Biochemist: A lone histidine sits amid the mostly nonpolar side chains of this site on a Bordetella type III secretion system chaperone.

The target sequence is: MSTDSVARLRDWGSSLEQALGIPIVIDQNGMLALTTKGGNVFSVAPAPVPMGLIFTGILGMADETVPASTLRALLMVNMATSLSGMASVGVAPVTHEILLKLTWMPNETSWTEPAFTGVLIAFAEHVDALAAAVRDGELEPILALASVADPSVVASATNPTDVA

The starting minibinder, 76 residues long, is: MTYDELMERLINFPFPEKIDPEIIFKFLTLVLKTHAAGKKILKEYGPDNPEAQKKYEEAKDVMLEKFIEIQELIRQ

In silico complex, binder last:
């Protein structure tokens, strides 16, 4: 099966713990559990492909403290990340955790420890920012994310030839 | 460039079809932080406070520098 993803995650996780001084726990499935600077939990697991990792960050709990409008805005964010086809926000069916998930499948030249570290740090920082927006009930910043990946389809209408 | 003009450019940014997830998350984080900065200024100074303009310019300068940095990463 996909032993290279397992082996690389173990190696890169060990290097990361040593380099950053972050305690890293590797479970029986090869998953790394980490904590962001803002105190949010995230994990990295081998994907079921030779060169792939799945990053999962907890943004909060889908309970009575999170308004339905916030959950709707998070669903709209899924359209903003659809250009990459790699990331989504959802609610875990058993735990009801609000999750940000990234499936990272680089090509052979990008399957490297520096690229892993860059993606991990950027993912962790985004988890912190988005979890804060969810926690604080900041609807407008979440909706702004949904706008980012929705390019205008009316480009011909924005430059009319009639009198200015 | 004004703070409002920067925010409009961030929201309407035309992403290329394939882009590194590291860069995507850096950009999305910038959008969240830029909006948060503007909201903090509005809450602290109110909509009609003339001193808010200086604060918006300061926030715009910081976020624009980060926006330029991210755009250069996209060009690579």
């Amino acid at each position: 099966m996909s032993t290279d993803s397992v082996a690389r995650l173990r190696d890169w996780g060990s290097s990361l713990e040593q380099a950053l001084g972050i305690p890293i726990v590797i479970d029986q499935n090869g998953m790394l559990a980490l904590t962001t600077k803002g105190g949010n939990v995230f994990s990295v697991a081998p994907a079921p492909v030779p060169m792939g990792l799945i990053f999962t960050g907890i943004l909060g709990m889908a309970d009575e403290t999170v308004p339905a409008s916030t959950l709707r805005a998070l669903l709209m964010v899924n359209m903003a990340t659809s250009l990459s086809g790699m990331a989504s926000v959802g609610v875990a069916p058993v735990t009801h955790e609000i999750l940000l998930k990234l499936t990272w499948m680089p090509n052979e030249t990008s399957w490297t420890e520096p690229a892993f570290t860059g993606v991990l740090i950027a993912f962790a920082e985004h988890v912190d920012a988005l979890a804060a927006a969810v926690r604080d009930g900041e609807l407008e910043p979440i909706l702004a994310l949904a706008s980012v990946a929705d390019p205008s389809v009316v480009a011909s209408a924005t430059n009319p030839t009639d009198v200015a | 460039m004004t703070y409002d003009e920067l925010m409009e450019r961030l929201i309407n940014f035309p992403f290329p079809e394939k882009i590194d997830p590291e860069i995507i998350f850096k950009f999305l984080t910038l959008v969240l932080k830029t909006h948060a900065a503007g909201k903090k200024i509005l809450k602290e100074y109110g909509p009609d406070n003339p001193e808010a303009q200086k604060k918006y310019e300061e926030a715009k300068d910081v976020m624009l520098e980060k926006f330029i940095e991210i755009q250069e990463l996209i060009r690579q």

How do they meet?

Structural biologist: Every structure and binding effect here is computed, a judgment drawn from a predicted interface rather than a measurement. The binder lays its second helix across a largely helical surface, where its T29 hydrogen-bonds to that histidine, target H126. Each variant is made from, and compared with, the best so far, the working design.

Biochemist: Does F25Y, in helix 2, enhance binding to the target?

Structural biologist: No, it sharply reduces predicted binding. Binder F25 nestles among target L102, A122, F123 and H126, whereas the tyrosine variant cannot be placed reliably. The added hydroxyl probably lacks room or a polar partner in that pocket.

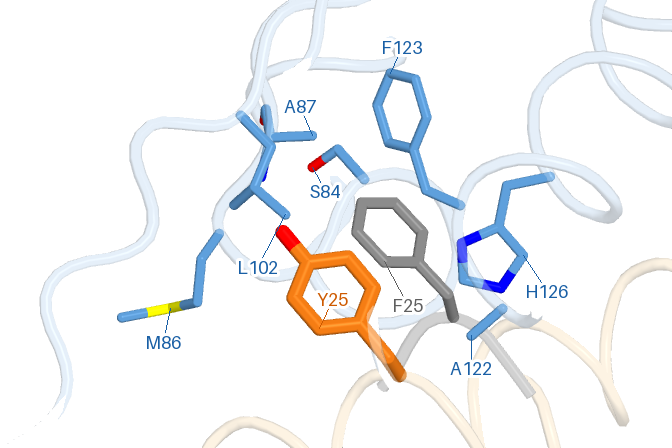
F25Y, with the old side chain gray, the new one orange, and target residues including L102, A122, F123 and H126 blue. Here and below, any dashes link polar atoms that lie close in one sampled model; the text counts only contacts that most of the models share.

Biochemist: Any binding benefit from L28R, one turn along?

Structural biologist: None, it's a severe predicted liability. The leucine rests against target H126 and L145; with arginine, no dependable binding arrangement emerges. Burying a long, charged side chain there is likely costly.

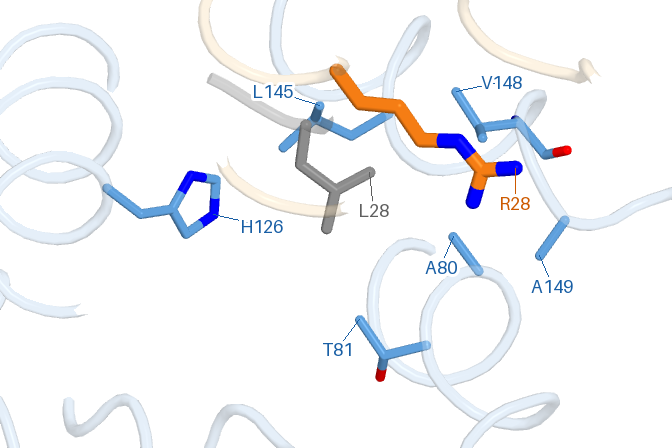
L28R laid onto the earlier design's pose, near target H126, L145 and V148.

Biochemist: Is F15L, in the loop before helix 2, an improvement or a regression?

Structural biologist: A large predicted improvement, and it becomes the working design. Phenylalanine leans on target V148, while leucine only grazes V148, A149 and P151. Elsewhere, binder I11 gains a backbone-to-backbone hydrogen bond with target A149, and binder K39 a salt bridge with target E140. The smaller residue may let the chains settle together better.

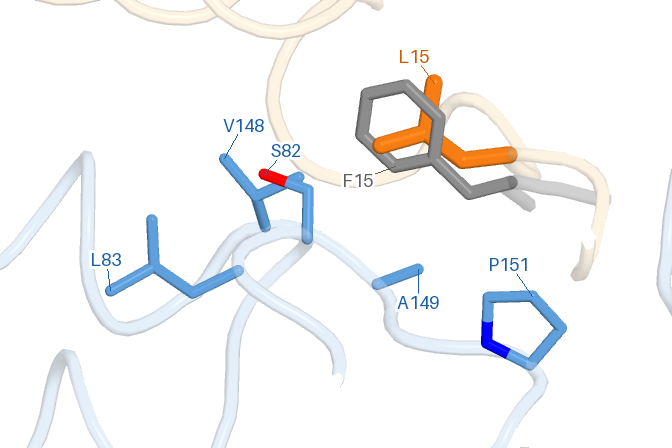
F15L beside target V148, A149 and P151.

Biochemist: Does K18N, in the same loop, strengthen binding?

Structural biologist: No, predicted binding is essentially unaltered, so K18 stays. Neither side chain keeps a contact with the target, which may be why the charge matters little.

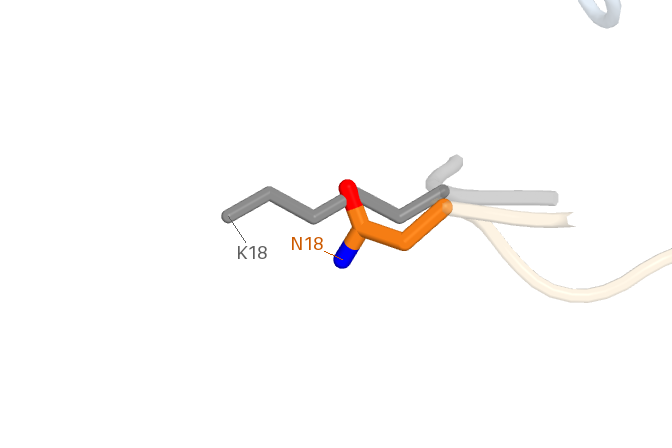
K18N, with no target residue close enough to draw.

Biochemist: Is anything gained from another loop substitution, F13M?

Structural biologist: Nothing, it's a major liability in the prediction. Phenylalanine just brushes target A149, and methionine has no lasting contact. The binder shifts: its F25, F27 and V31 find new contacts, but its I11 loses target S147 and the A149 hydrogen bond, and its L28 loses target L145. Perhaps the ring braces the loop.

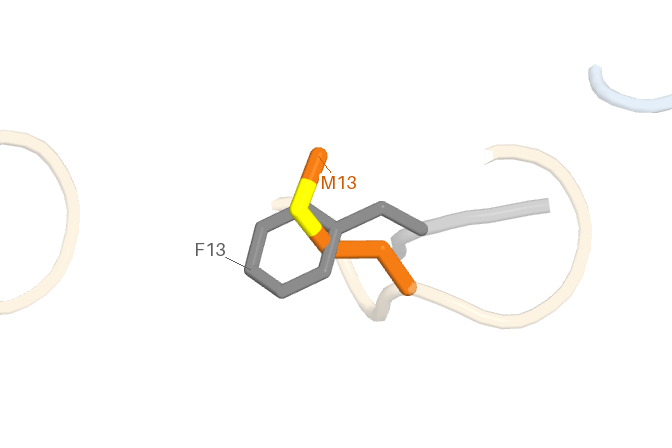
F13M, with no target residue within drawing range.

Biochemist: For binding, is T29H in helix 2 a step forward or back?

Structural biologist: A long step back, as modelled. Threonine supplies the hydrogen bond to target H126, and with histidine the binder's placement becomes uncertain. The bulkier ring probably cannot reproduce the small hydroxyl's geometry.

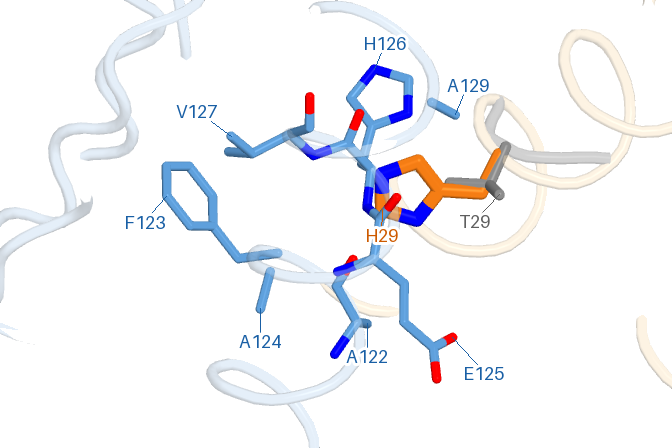
T29H laid onto the earlier design's pose, near target E125, H126 and A129.

Biochemist: Does Y56L, in helix 3, enhance binding?

Structural biologist: Yes, it enhances predicted binding and joins F15L in the working design. Neither residue steadily touches the target, although binder K33 now meets target A129. The effect may be indirect, and the contacts don't say how it arises.

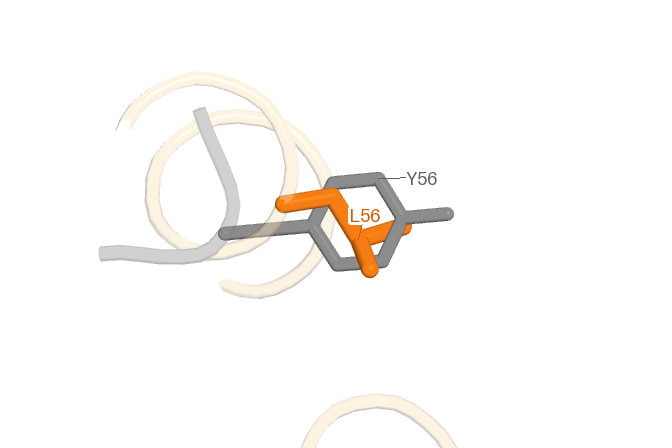
Y56L, with no target residue near enough to show.

Biochemist: Any benefit from I11W, in helix 1?

Structural biologist: None, the computed penalty is large. Isoleucine's backbone hydrogen-bonds to that of target A149; tryptophan instead lies against target A144. Binder E22 picks up target A122, but I suspect the big indole pulls the two backbones out of alignment.

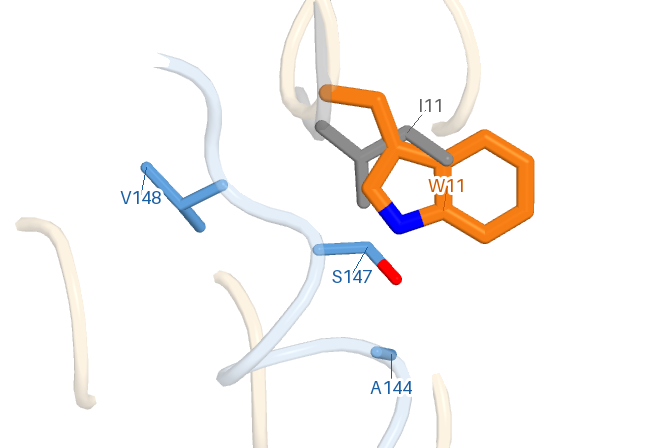
I11W beside target A144, S147 and V148.

Biochemist: Is A36M, late in helix 2, an improvement or a regression?

Structural biologist: A predicted improvement, and it is carried forward. Alanine scarcely reaches target P141, while methionine fits against A132, A133 and P141. Its flexible, nonpolar chain seems to cover a patch that alanine leaves open.

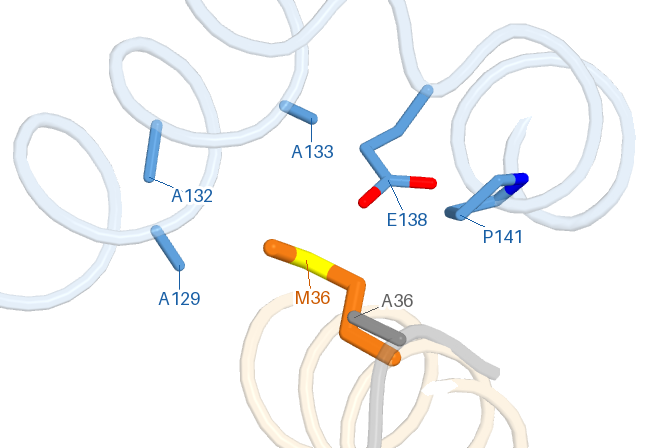
A36M among target A132, A133 and P141.

Biochemist: Does V31M, midway along that helix, improve binding?

Structural biologist: No, binding is expected to weaken. Both residues touch target A144, L145 and V148. Binder L28 gains target H126, but binder I11 and F27 lose target S147 and V148, respectively. The extra length may nudge those neighbors away.

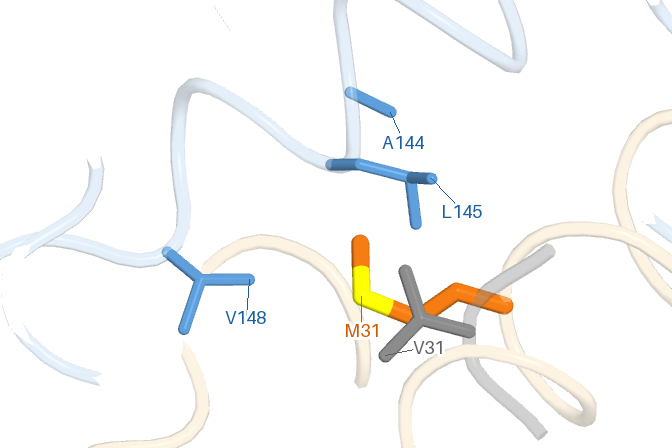
V31M facing target A144, L145 and V148.

Biochemist: Any binding benefit from L28V?

Structural biologist: None, it's a predicted liability. In the working design, leucine contacts target L145. Valine touches target L83, H126 and L145, and the backbone bond from binder I11 to target A149 reappears, so the contacts don't explain the loss. Valine's poorer helix-forming tendency might contribute.

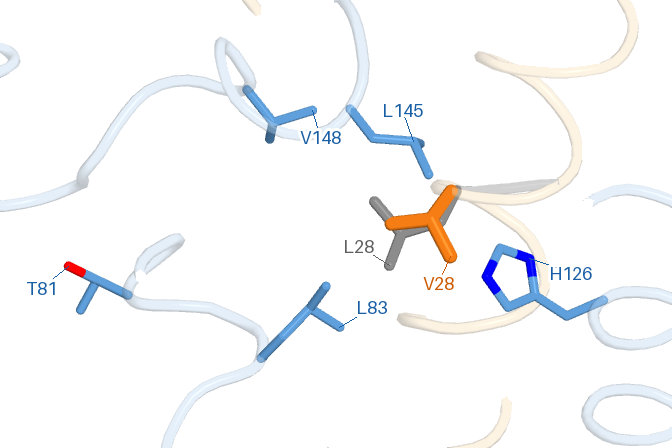
L28V near target L83, H126 and L145.

Biochemist: Is K39R, farther along helix 2, better or worse than the working design?

Structural biologist: Neither, it's predicted to perform on par, and K39 stays. Both form a salt bridge with target E138. Arginine also rests on target P141, but the shared positive charge appears to be what counts.

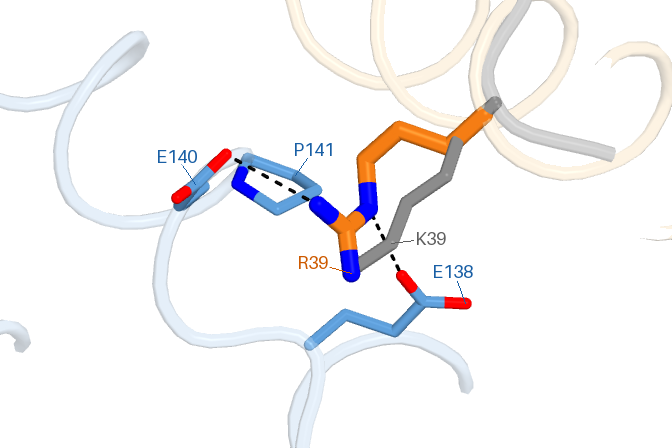
K39R beside target E138, E140 and P141.

Biochemist: Does H35P enhance binding?

Structural biologist: No, it reduces computed binding. The binder's histidine lies against target E140 and P141, and proline keeps only P141. Lacking a backbone amide hydrogen, proline may also distort helix 2.

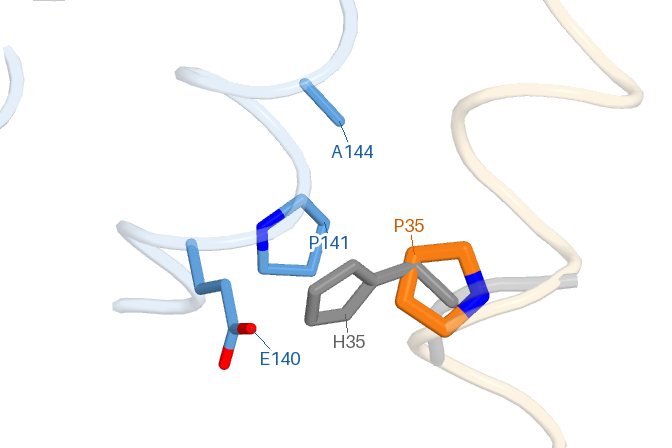
H35P near target E140, P141 and A144.

Biochemist: Does M36F bring any benefit?

Structural biologist: No, it's modelled as a liability. Phenylalanine keeps methionine's target partners, A132, A133 and P141, and adds E138, which binder K39 now also presses against. However, binder K33 loses target A129. A rigid ring probably adapts to this patch less well than methionine.

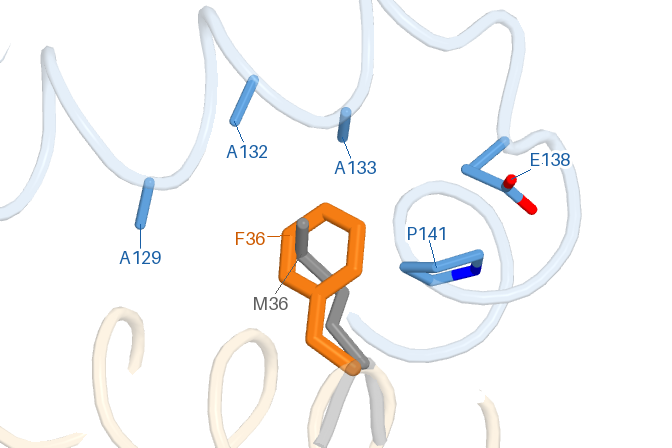
M36F among target A132, A133, E138 and P141.

Biochemist: Is K33A, also in helix 2, an improvement or a regression?

Structural biologist: A large predicted regression. Lysine lies along target A129, while alanine holds no contact, and the binder moves. Its M7 and I11 reach target L145, and I11 also target I142, but binder I11, P21 and F27 lose target S147, L102 and V148, respectively. Lysine's long stem may help hold the helix in position.

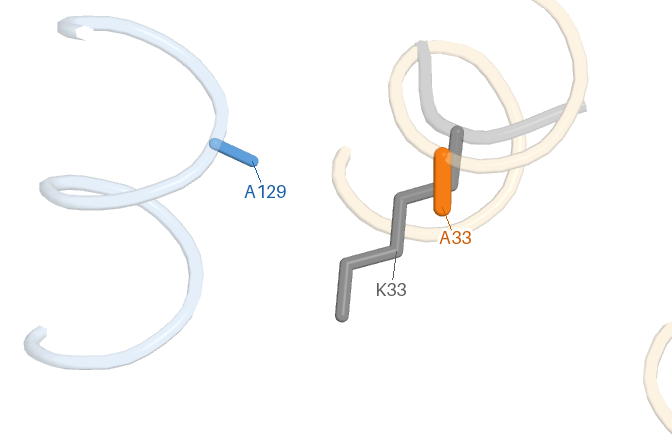
K33A beside target A129.

Biochemist: Does E5Q, in helix 1, enhance binding?

Structural biologist: No, predicted binding is about the same, so E5 stays. Neither residue engages the target steadily, so removing the charge presumably changes little at the interface.

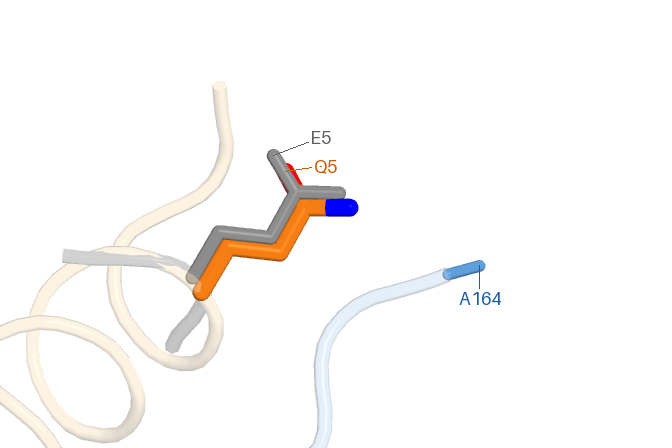
E5Q with target A164.

Biochemist: Which design comes out best overall?

Structural biologist: The one carrying F15L, A36M and Y56L. Its interface is confidently modelled, and its predicted binding is far better than the starting design's.

Its sequence is: MTYDELMERLINFPLPEKIDPEIIFKFLTLVLKTHMAGKKILKEYGPDNPEAQKKLEEAKDVMLEKFIEIQELIRQ

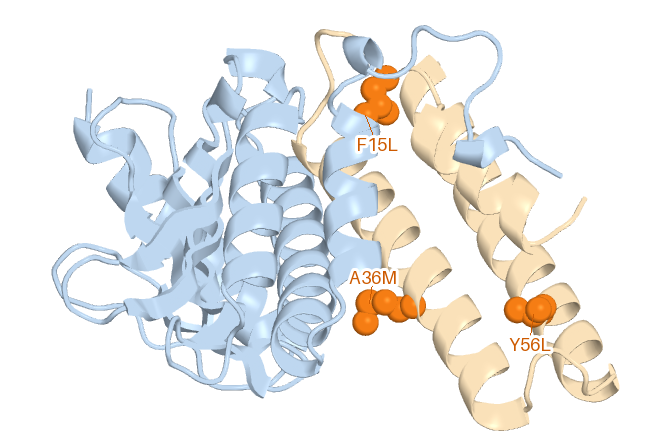
The whole final complex, with the target pale blue, the binder pale orange, and the side chains changed by F15L, A36M and Y56L as orange spheres.

Biochemist: So what does this target want from a binder?

Structural biologist: The predictions favor a helix with a closely fitted nonpolar face around one small hydrogen-bonding residue, binder T29, paired with target H126. Binder F25 fills the pocket beside target L102 and F123, while binder L28, V31 and L32 surround target L145. Binder P21 and E22 seat one end, although they and L32 go untested. Toward the other end, the favored binder residues are a long K33 on target A129, H35 on target E140 and P141, a flexible M36 over target A132 and A133, and lysine or arginine at 39 facing target E138. Elsewhere in the binder, the preferences are isoleucine at 11, phenylalanine at 13, and leucine at 15 and 56.

They argue against giving the binder a hydroxyl on the ring at 25, arginine or valine at 28, extra bulk at 11, 29 or 31, alanine at 33, proline at 35, or phenylalanine at 36. Fit seems to matter more than simply touching more of the target.